# Recognition of a DUF3969 family protein by a helical minibinder

The target is a DUF3969 family protein from Bacillota.

Target sequence: MEINISISGKSESERLVSIIQLGLLSALEKQIISIEEAEGYLFNPLTVSKLEMYGLSEEVIDIIREGCELEDIQSLMPEKLLPNIIRIKEQILSNISIIQSPEPPTEKIIK

Starting binder sequence: SSNMTREELLERIAKLLWKLDRVAKTVAYNTEKHAKGEGLSKETFKEVMEDQAILAETHSKQLKETIEQL

Co-folded model of the target and the binder:
């Protein structure tokens, strides 16, 4: 089964990506998903490359880079994993608060 | 340790180079924000930079060890 998700517009894309980032970090914080699963969804080098190509802001892309870092933090500095997840979540919330909300009506993202 | 193929070693090298590039970009981003009086608090900035130094050292050591296996 395949689900197609699409979004158009820079602010709309930045907001949606940021919301997805927040969901993944929240699930990681509660240990509901593994770091490997989050890497499979979003926190990987391909995502960074694609978002750079689409011209999303460095604030949004930096969050992806920090998500990619969590694997190494867990391995080398496991006591810093939870504090880093919490810090990154706060930064995501800050990013969302400054991104312009989309104008209604917005086309539905599930296609 | 297990014997890695040449392809596996090259893939690991590429991954380690990407991680070093990521460290450089994280440092550049946060340093720019800090110089503008924006971004992380002074204490958090220091902690993040110290962590980046540990990651860079670790990735560089692993890169050298992986190249030596080629």
């Amino acid at each position: 089964m395949e689900i197609n998700i699409s979004i158009s517009g820079k602010s709309e894309s930045e907001r949606l990506v940021s919301i997805i980032q927040l969901g993944l970090l929240s699930a990681l914080e509660k240990q509901i998903i593994s770091i490997e699963e989050a890497e499979g969804y979003l926190f990987n080098p391909l995502t960074v490359s694609k978002l750079e190509m689409y011209g999303l802001s460095e604030e949004v892309i930096d969050i992806i880079r920090e998500g990619c870092e969590l694997e190494d933090i867990q391995s080398l500095m496991p006591e810093k994993l939870l504090p880093n997840i919490i810090r990154i979540k706060e930064q995501i919330l800050s990013n969302i608060s400054i991104i312009q909300s989309p104008e209604p009506p917005t086309e539905k993202i599930i296609k | 340790s297990s014997n890695m193929t040449r392809e596996e070693l090259l893939e690991r090298i590429a991954k380690l180079l990407w991680k070093l590039d990521r460290v450089a970009k994280t440092v550049a981003y946060n340093t720019e924000k800090h110089a503008k009086g924006e971004g992380l608090s002074k204490e958090t900035f220091k902690e993040v930079m110290e962590d980046q130094a540990i990651l860079a050292e670790t990735h560089s050591k692993q890169l050298k060890e992986t190249i030596e296996q080629l």

All structures and binding effects described here are model predictions, and experiments might show something different.

## The first helix and the target's acidic surface

The first design changes Y to F at position 29, in the binder's first helix, and Q to E at position 52, in its second. The calculation favors it over the start. Without its hydroxyl, the ring at 29 still lies against target E58, E59 and D62, and binder K33 now also rests on target E59. Binder residue 52 gives up a hydrogen bond to target E69 and places a negative charge beside it. These contacts do not readily explain the gain. Both substitutions are carried forward in what becomes the current lead.

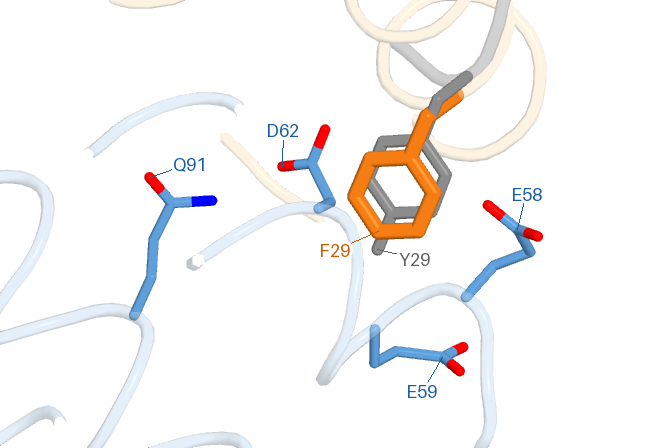
Y to F at position 29, with the old side chain in gray, the new one in orange, and target E58, E59, D62 and Q91 in blue. Here and below, any dashes link polar atoms that lie close in one sampled model; the discussion ignores those that don't recur across predictions.

Changing F to N at position 29, together with L to E at position 40 in the binder's loop, is disfavored relative to the current lead. Binder N29 forms hydrogen bonds to target E58 and D62 but covers less surface than the ring, and binder K33 loses its hold on target E59. Binder residue 40, formerly against target R87 and Q91, leaves Q91 and forms a salt bridge with R87. The new polar bonds, which compete with water, may not repay the lost contacts.

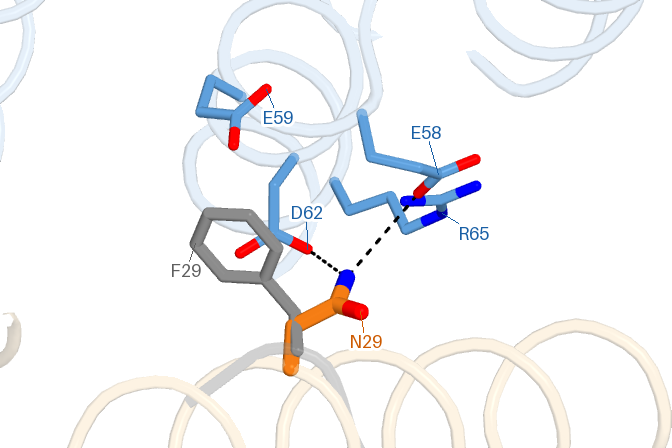
F to N at position 29, beside target E58, E59, D62 and R65.

A design with W to S at position 18 and K to H at position 25, both in the first helix, is strongly disfavored. The tryptophan lies across target P45, V48 and C68, a nonpolar patch on a largely charged surface, whereas serine makes no lasting contact. Histidine stays against target R65 but lacks the lysine's salt bridge to target E52. Uncovering the patch is a plausible cause, though either loss could contribute.

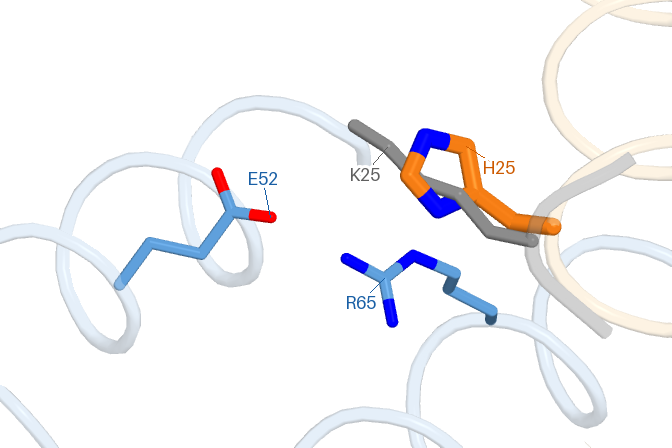
K to H at position 25, with target E52 and R65.

## Contacts across both helices

The calculation strongly disfavors W to Y at position 18 combined with D to W at position 51. In the current lead, W18 covers the target's nonpolar patch, while D51, in the second helix, touches target M77 and pairs with the charge of target K80. The variant cannot be placed reliably on the target, so its contacts are unknown. A smaller, more polar ring at 18 or a bulky one at 51 could each spoil the fit.

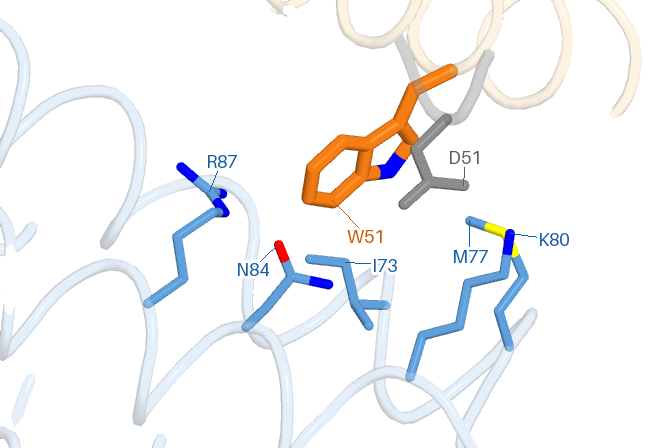
D to W at position 51, with target I73, M77, K80, N84 and R87.

Substituting K to N at position 19 and I to P at position 54 is also strongly disfavored. The lysine, in the first helix, forms a salt bridge with target D72, and the isoleucine, in the second, leans on target M77. Again no dependable arrangement of the complex emerges. Asparagine removes a complementary charge and proline can disrupt a helix, but their effects cannot be separated here.

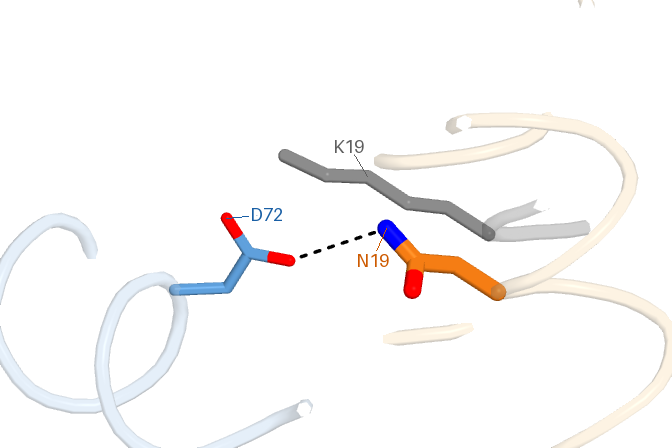
K to N at position 19, shown with target D72.

With D to H at position 51 and L to I at position 55, the design comes out about level with the current lead, which is retained. Histidine loses the salt bridge to target K80 but still touches that residue and target M77. Isoleucine meets target E69, D72 and M77 as leucine does, and binder H59 gains a hydrogen bond to target D72. The salt bridge at 51 therefore seems dispensable, or at least replaceable.

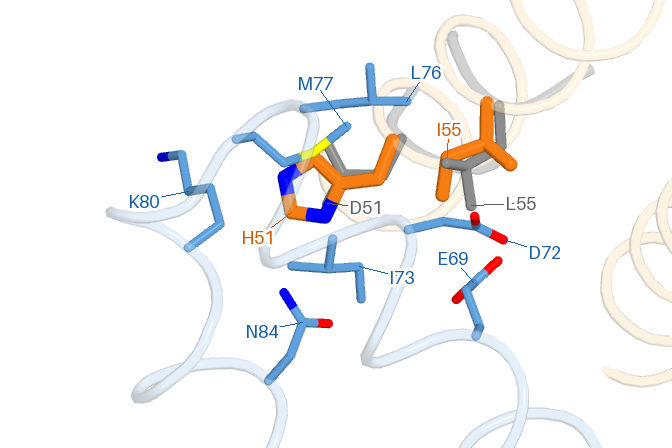
L to I at position 55 and D to H at position 51, with target residues including E69, D72, M77 and K80.

The pairing of K to L at position 25 and H to Q at position 59 is disfavored. Leucine remains against target R65 and removes a positive charge from its vicinity, but forfeits the salt bridge to target E52. In the second helix, glutamine offers target D72 a hydrogen bond in place of the histidine's close fit. Both replacements of binder K25 lose the same salt bridge, which suggests that it matters, although neither is tested alone.

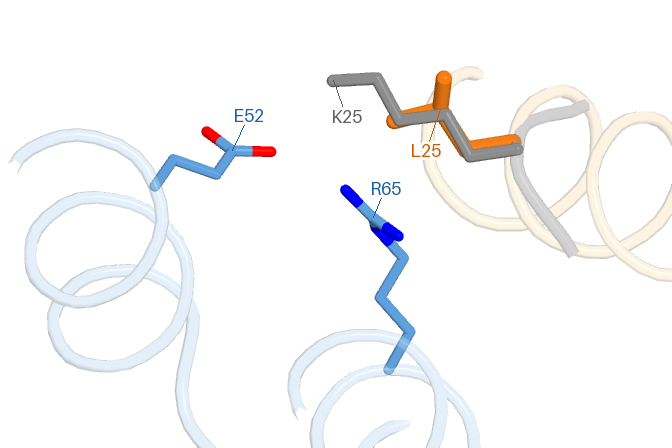
K to L at position 25, near target E52 and R65.

## Along the target helix from E58 to D72

The next design makes two substitutions in the first helix, R to Q at position 22 and N to H at position 30, and is favored. Arginine lies along target R65, C68 and E69 and forms a salt bridge with target D72; glutamine keeps only R65, to which it adds a hydrogen bond. Histidine forms a hydrogen bond to target E66, where asparagine has no stable partner. Elsewhere, binder T26 engages target D62 and E66, and binder D51 gains a hydrogen bond to target N84 while easing away from K80. The benefit may come from this wider engagement along the first helix. Both substitutions enter the current lead.

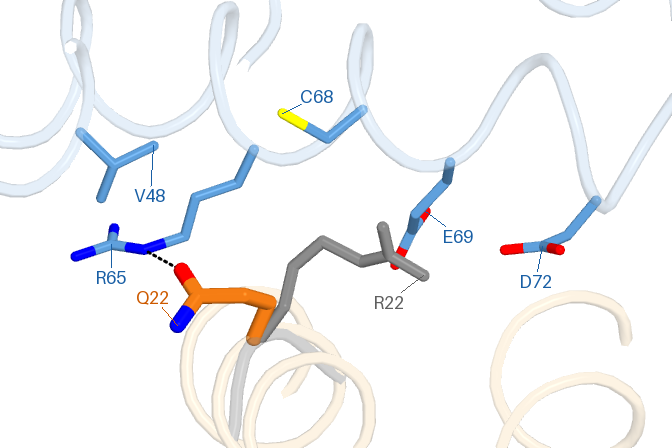
R to Q at position 22, with target V48, R65, C68, E69 and D72.

On its own, K to E at position 19 is strongly disfavored. In the current lead the lysine forms salt bridges with target E71 and D72, and with glutamate the model finds no trustworthy placement for the binder. Repulsion is the likely reason, since a carboxylate would face acidic neighbors.

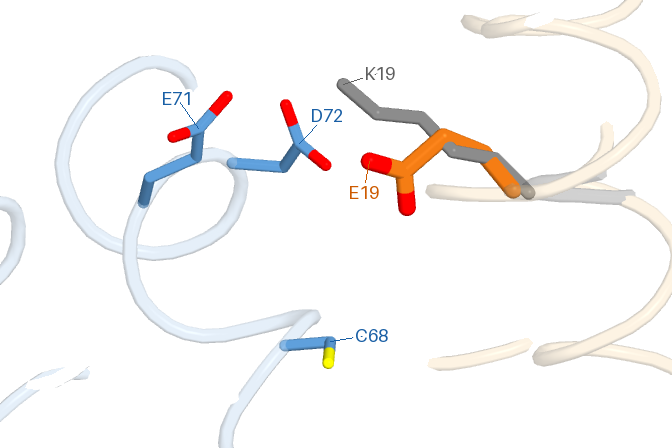
K to E at position 19, with the variant overlaid on the earlier design's placement beside target C68, E71 and D72.

The calculation disfavors K to F at position 33 together with E to H at position 52. Phenylalanine, late in the first helix, preserves contact with target E59 but cannot form the lysine's salt bridge. Histidine removes the negative charge near target E66 and E69 and forms a hydrogen bond to the latter, which looks helpful in isolation. The lost salt bridge may outweigh this, along with lost contacts from binder L40 to target Q91 and binder D51 to target N84.

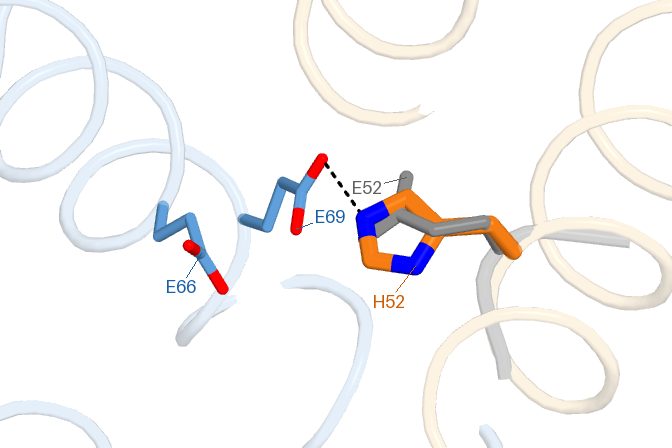
E to H at position 52, beside target E66 and E69.

Combining F to N at position 29 with E to D at position 52 is strongly disfavored. Asparagine bonds to target D62 but abandons the ring's contacts with target E58 and E59. The shorter acid at 52 no longer stays near target E66 and E69. Binder L55 picks up target I73, while binder L40 loses target Q91. As in the earlier design with N29, removal of the ring is a reasonable suspect.

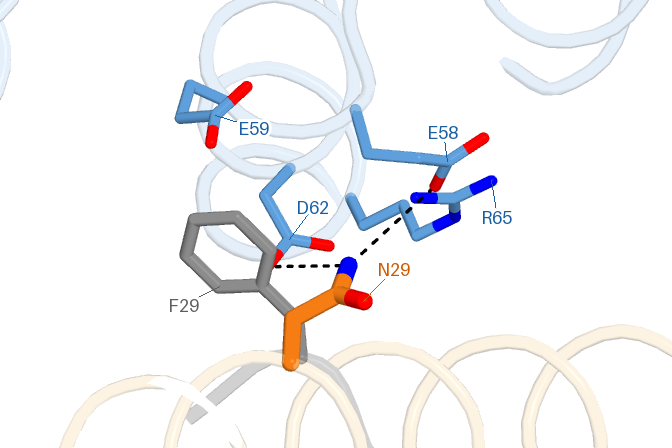
F to N at position 29, shown with target E58, E59, D62 and R65.

## Charged and aromatic side chains around the interface

A design carrying K to T at position 33 and D to E at position 51 is neither favored nor disfavored, and the current lead stays. Threonine loses the lysine's contact with target E59 altogether. Glutamate touches target M77 and K80 and keeps the hydrogen bond to N84, without the aspartate's salt bridge. Binder K33 thus appears replaceable, so its lost charge is a doubtful explanation, by itself, for the earlier design with F33.

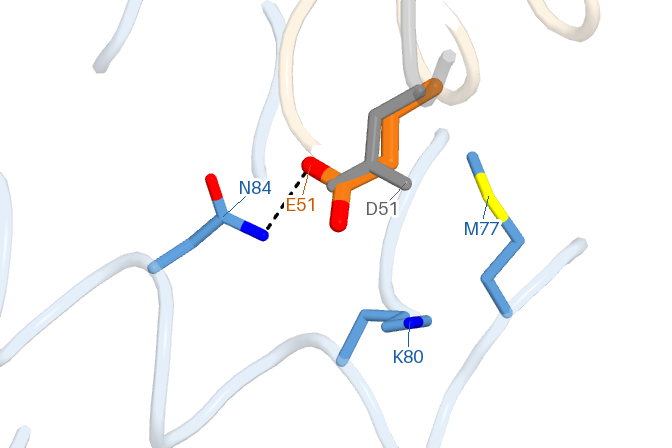
D to E at position 51, with target M77, K80 and N84.

The single substitution K to G at position 19 is disfavored. Glycine has nothing to offer target E71 and D72 in place of the salt bridges, and it may also loosen the helix. Binder H59 gains a hydrogen bond to target D72, while binder T26 loses its bond to target D62. Removing the positive charge costs less than reversing it, as expected if attraction to these acids supports binding.

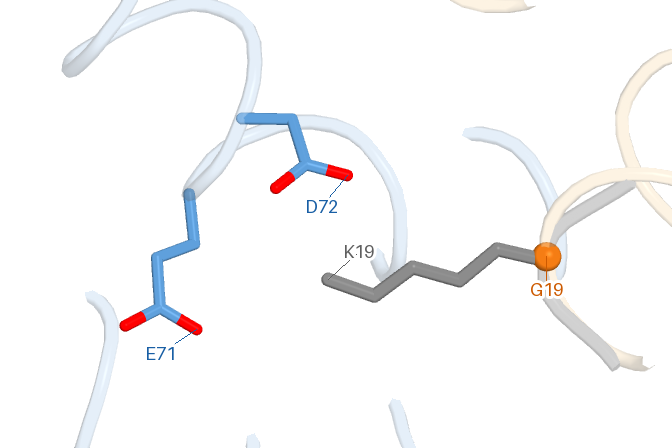
K to G at position 19, near target E71 and D72.

Changing F to Y at position 29 restores the starting residue and makes no appreciable difference, so phenylalanine is kept. Either ring lies over target E58, E59 and D62, suggesting that the flat surface matters more than the hydroxyl. This hints that the first design owes its gain to position 52, although the surrounding sequence now differs.

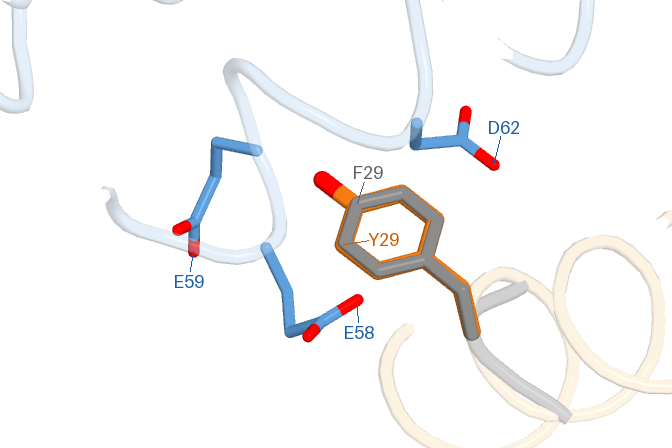
F to Y at position 29, with target E58, E59 and D62.

## Around target R65 and E69

The calculation is about indifferent to Q to N at position 22 combined with L to P at position 55, and neither is adopted. Like glutamine, asparagine sits against target R65, here bonding to its backbone. Proline leaves target E69 and D72, keeps M77 and adds L76. Among other shifts, binder H59 gains a hydrogen bond to target D72 and binder T26 loses its bond to target D62. Proline usually strains a helix, and the contacts do not show why it is tolerated here.

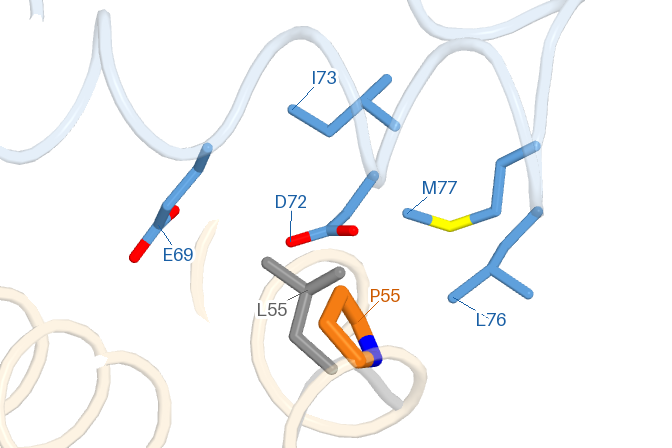
L to P at position 55, with target E69, D72, I73, L76 and M77.

Pairing Q to R at position 22 with D to E at position 51 also gives roughly a tie, leaving the current lead in place. Arginine trades the hydrogen bond to target R65 for contact with target C68 and salt bridges to E69 and D72. Glutamate again meets target M77, K80 and N84 without a salt bridge. Since arginine returns at no evident cost, the earlier gain may owe more to binder H30 than to Q22, though no design isolates it.

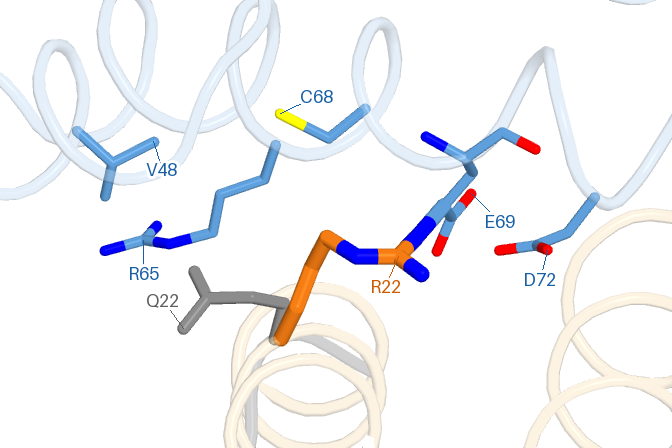
Q to R at position 22, with target V48, R65, C68, E69 and D72.

Together, W to V at position 18 and F to N at position 29 are strongly disfavored. Valine is nonpolar but reaches only target P45, leaving V48 and C68, and asparagine holds only target D62. Binder Q22 and T26 also lose their hydrogen bonds to the target. Shrinking both aromatic side chains probably leaves the first helix poorly seated.

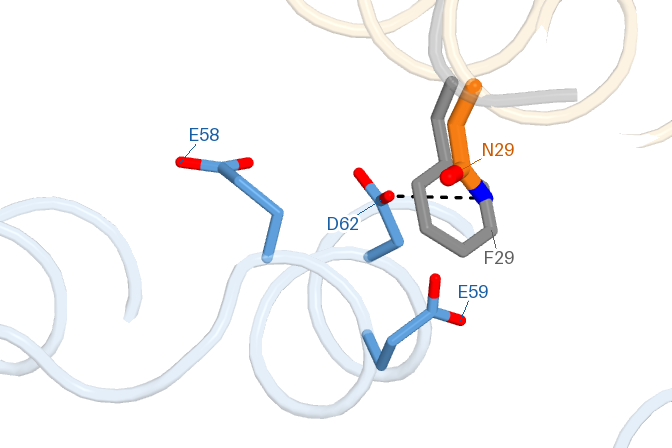
F to N at position 29, beside target E58, E59 and D62.

The single substitution T to I at position 26, in the first helix, is favored and joins the current lead. Threonine forms a hydrogen bond to target D62 and touches E66. Isoleucine gives up the bond and fits against target R65, E66 and E69. Binder D51 meanwhile settles against target K80 and loses its bond to N84. The likely advantage is broader nonpolar contact, because charged side chains have hydrocarbon stems that isoleucine can cover while their tips remain in water.

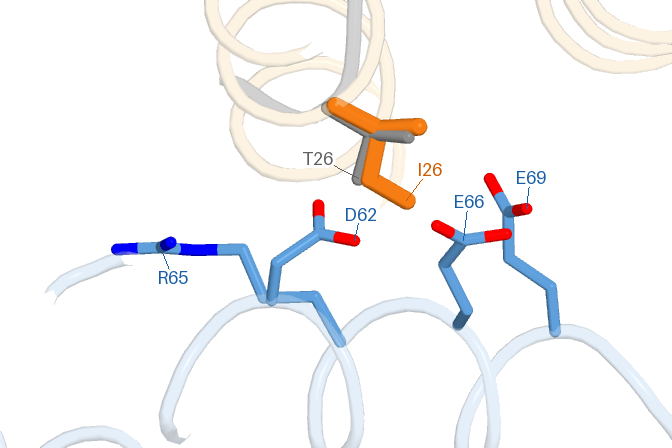
T to I at position 26, with target D62, R65, E66 and E69.

## The interface as a whole

The design with I26 is the best overall. The calculation strongly favors it over the start, and its interface is predicted with confidence. It carries R to Q at position 22, T to I at position 26, Y to F at position 29, N to H at position 30 and Q to E at position 52.

Final binder sequence: SSNMTREELLERIAKLLWKLDQVAKIVAFHTEKHAKGEGLSKETFKEVMEDEAILAETHSKQLKETIEQL

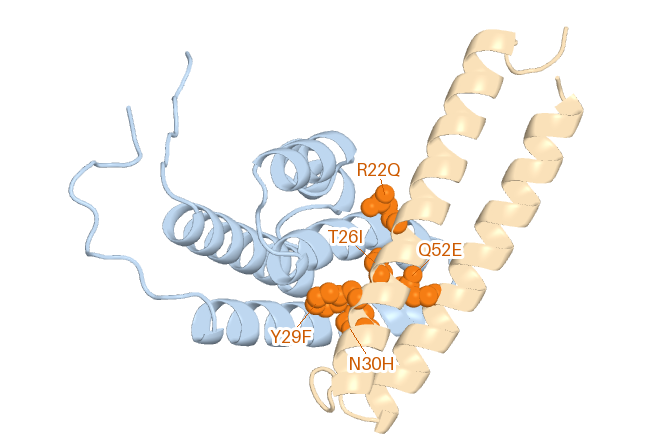
The whole final complex, with the target in pale blue, the binder in pale orange and the side chains that differ from the start as orange spheres.

The predictions favor a first helix that combines broad side chains with selected positive charges. The clearest evidence, from single substitutions, supports lysine at 19 facing target D72 and isoleucine at 26 against target R65, E66 and E69. Paired substitutions point to tryptophan at 18 over target P45, V48 and C68, and to an aromatic ring at 29 over target E58, E59 and D62, where phenylalanine and tyrosine serve about equally. More tentatively, they support lysine at 25 for target E52 and histidine at 30 for target E66.

The second helix rests along target L76, M77, K80 and R87 and appears more permissive. Binder position 51 accepts aspartate, glutamate or histidine, and 55 accepts leucine, isoleucine or even proline in the combinations tried. Positions 22 and 33 in the first helix also allow some variety. Glutamate at binder position 52 persists in the favored designs despite its acidic neighbors, for reasons the contacts leave open.

The predictions argue against an acid or glycine at 19. With less certainty about the individual cause, they also disfavor smaller residues at 18, asparagine at 29, tryptophan at 51 and proline at 54. On this highly charged target, they generally favor side chains that cover the surface over smaller ones that give up that coverage for a hydrogen bond.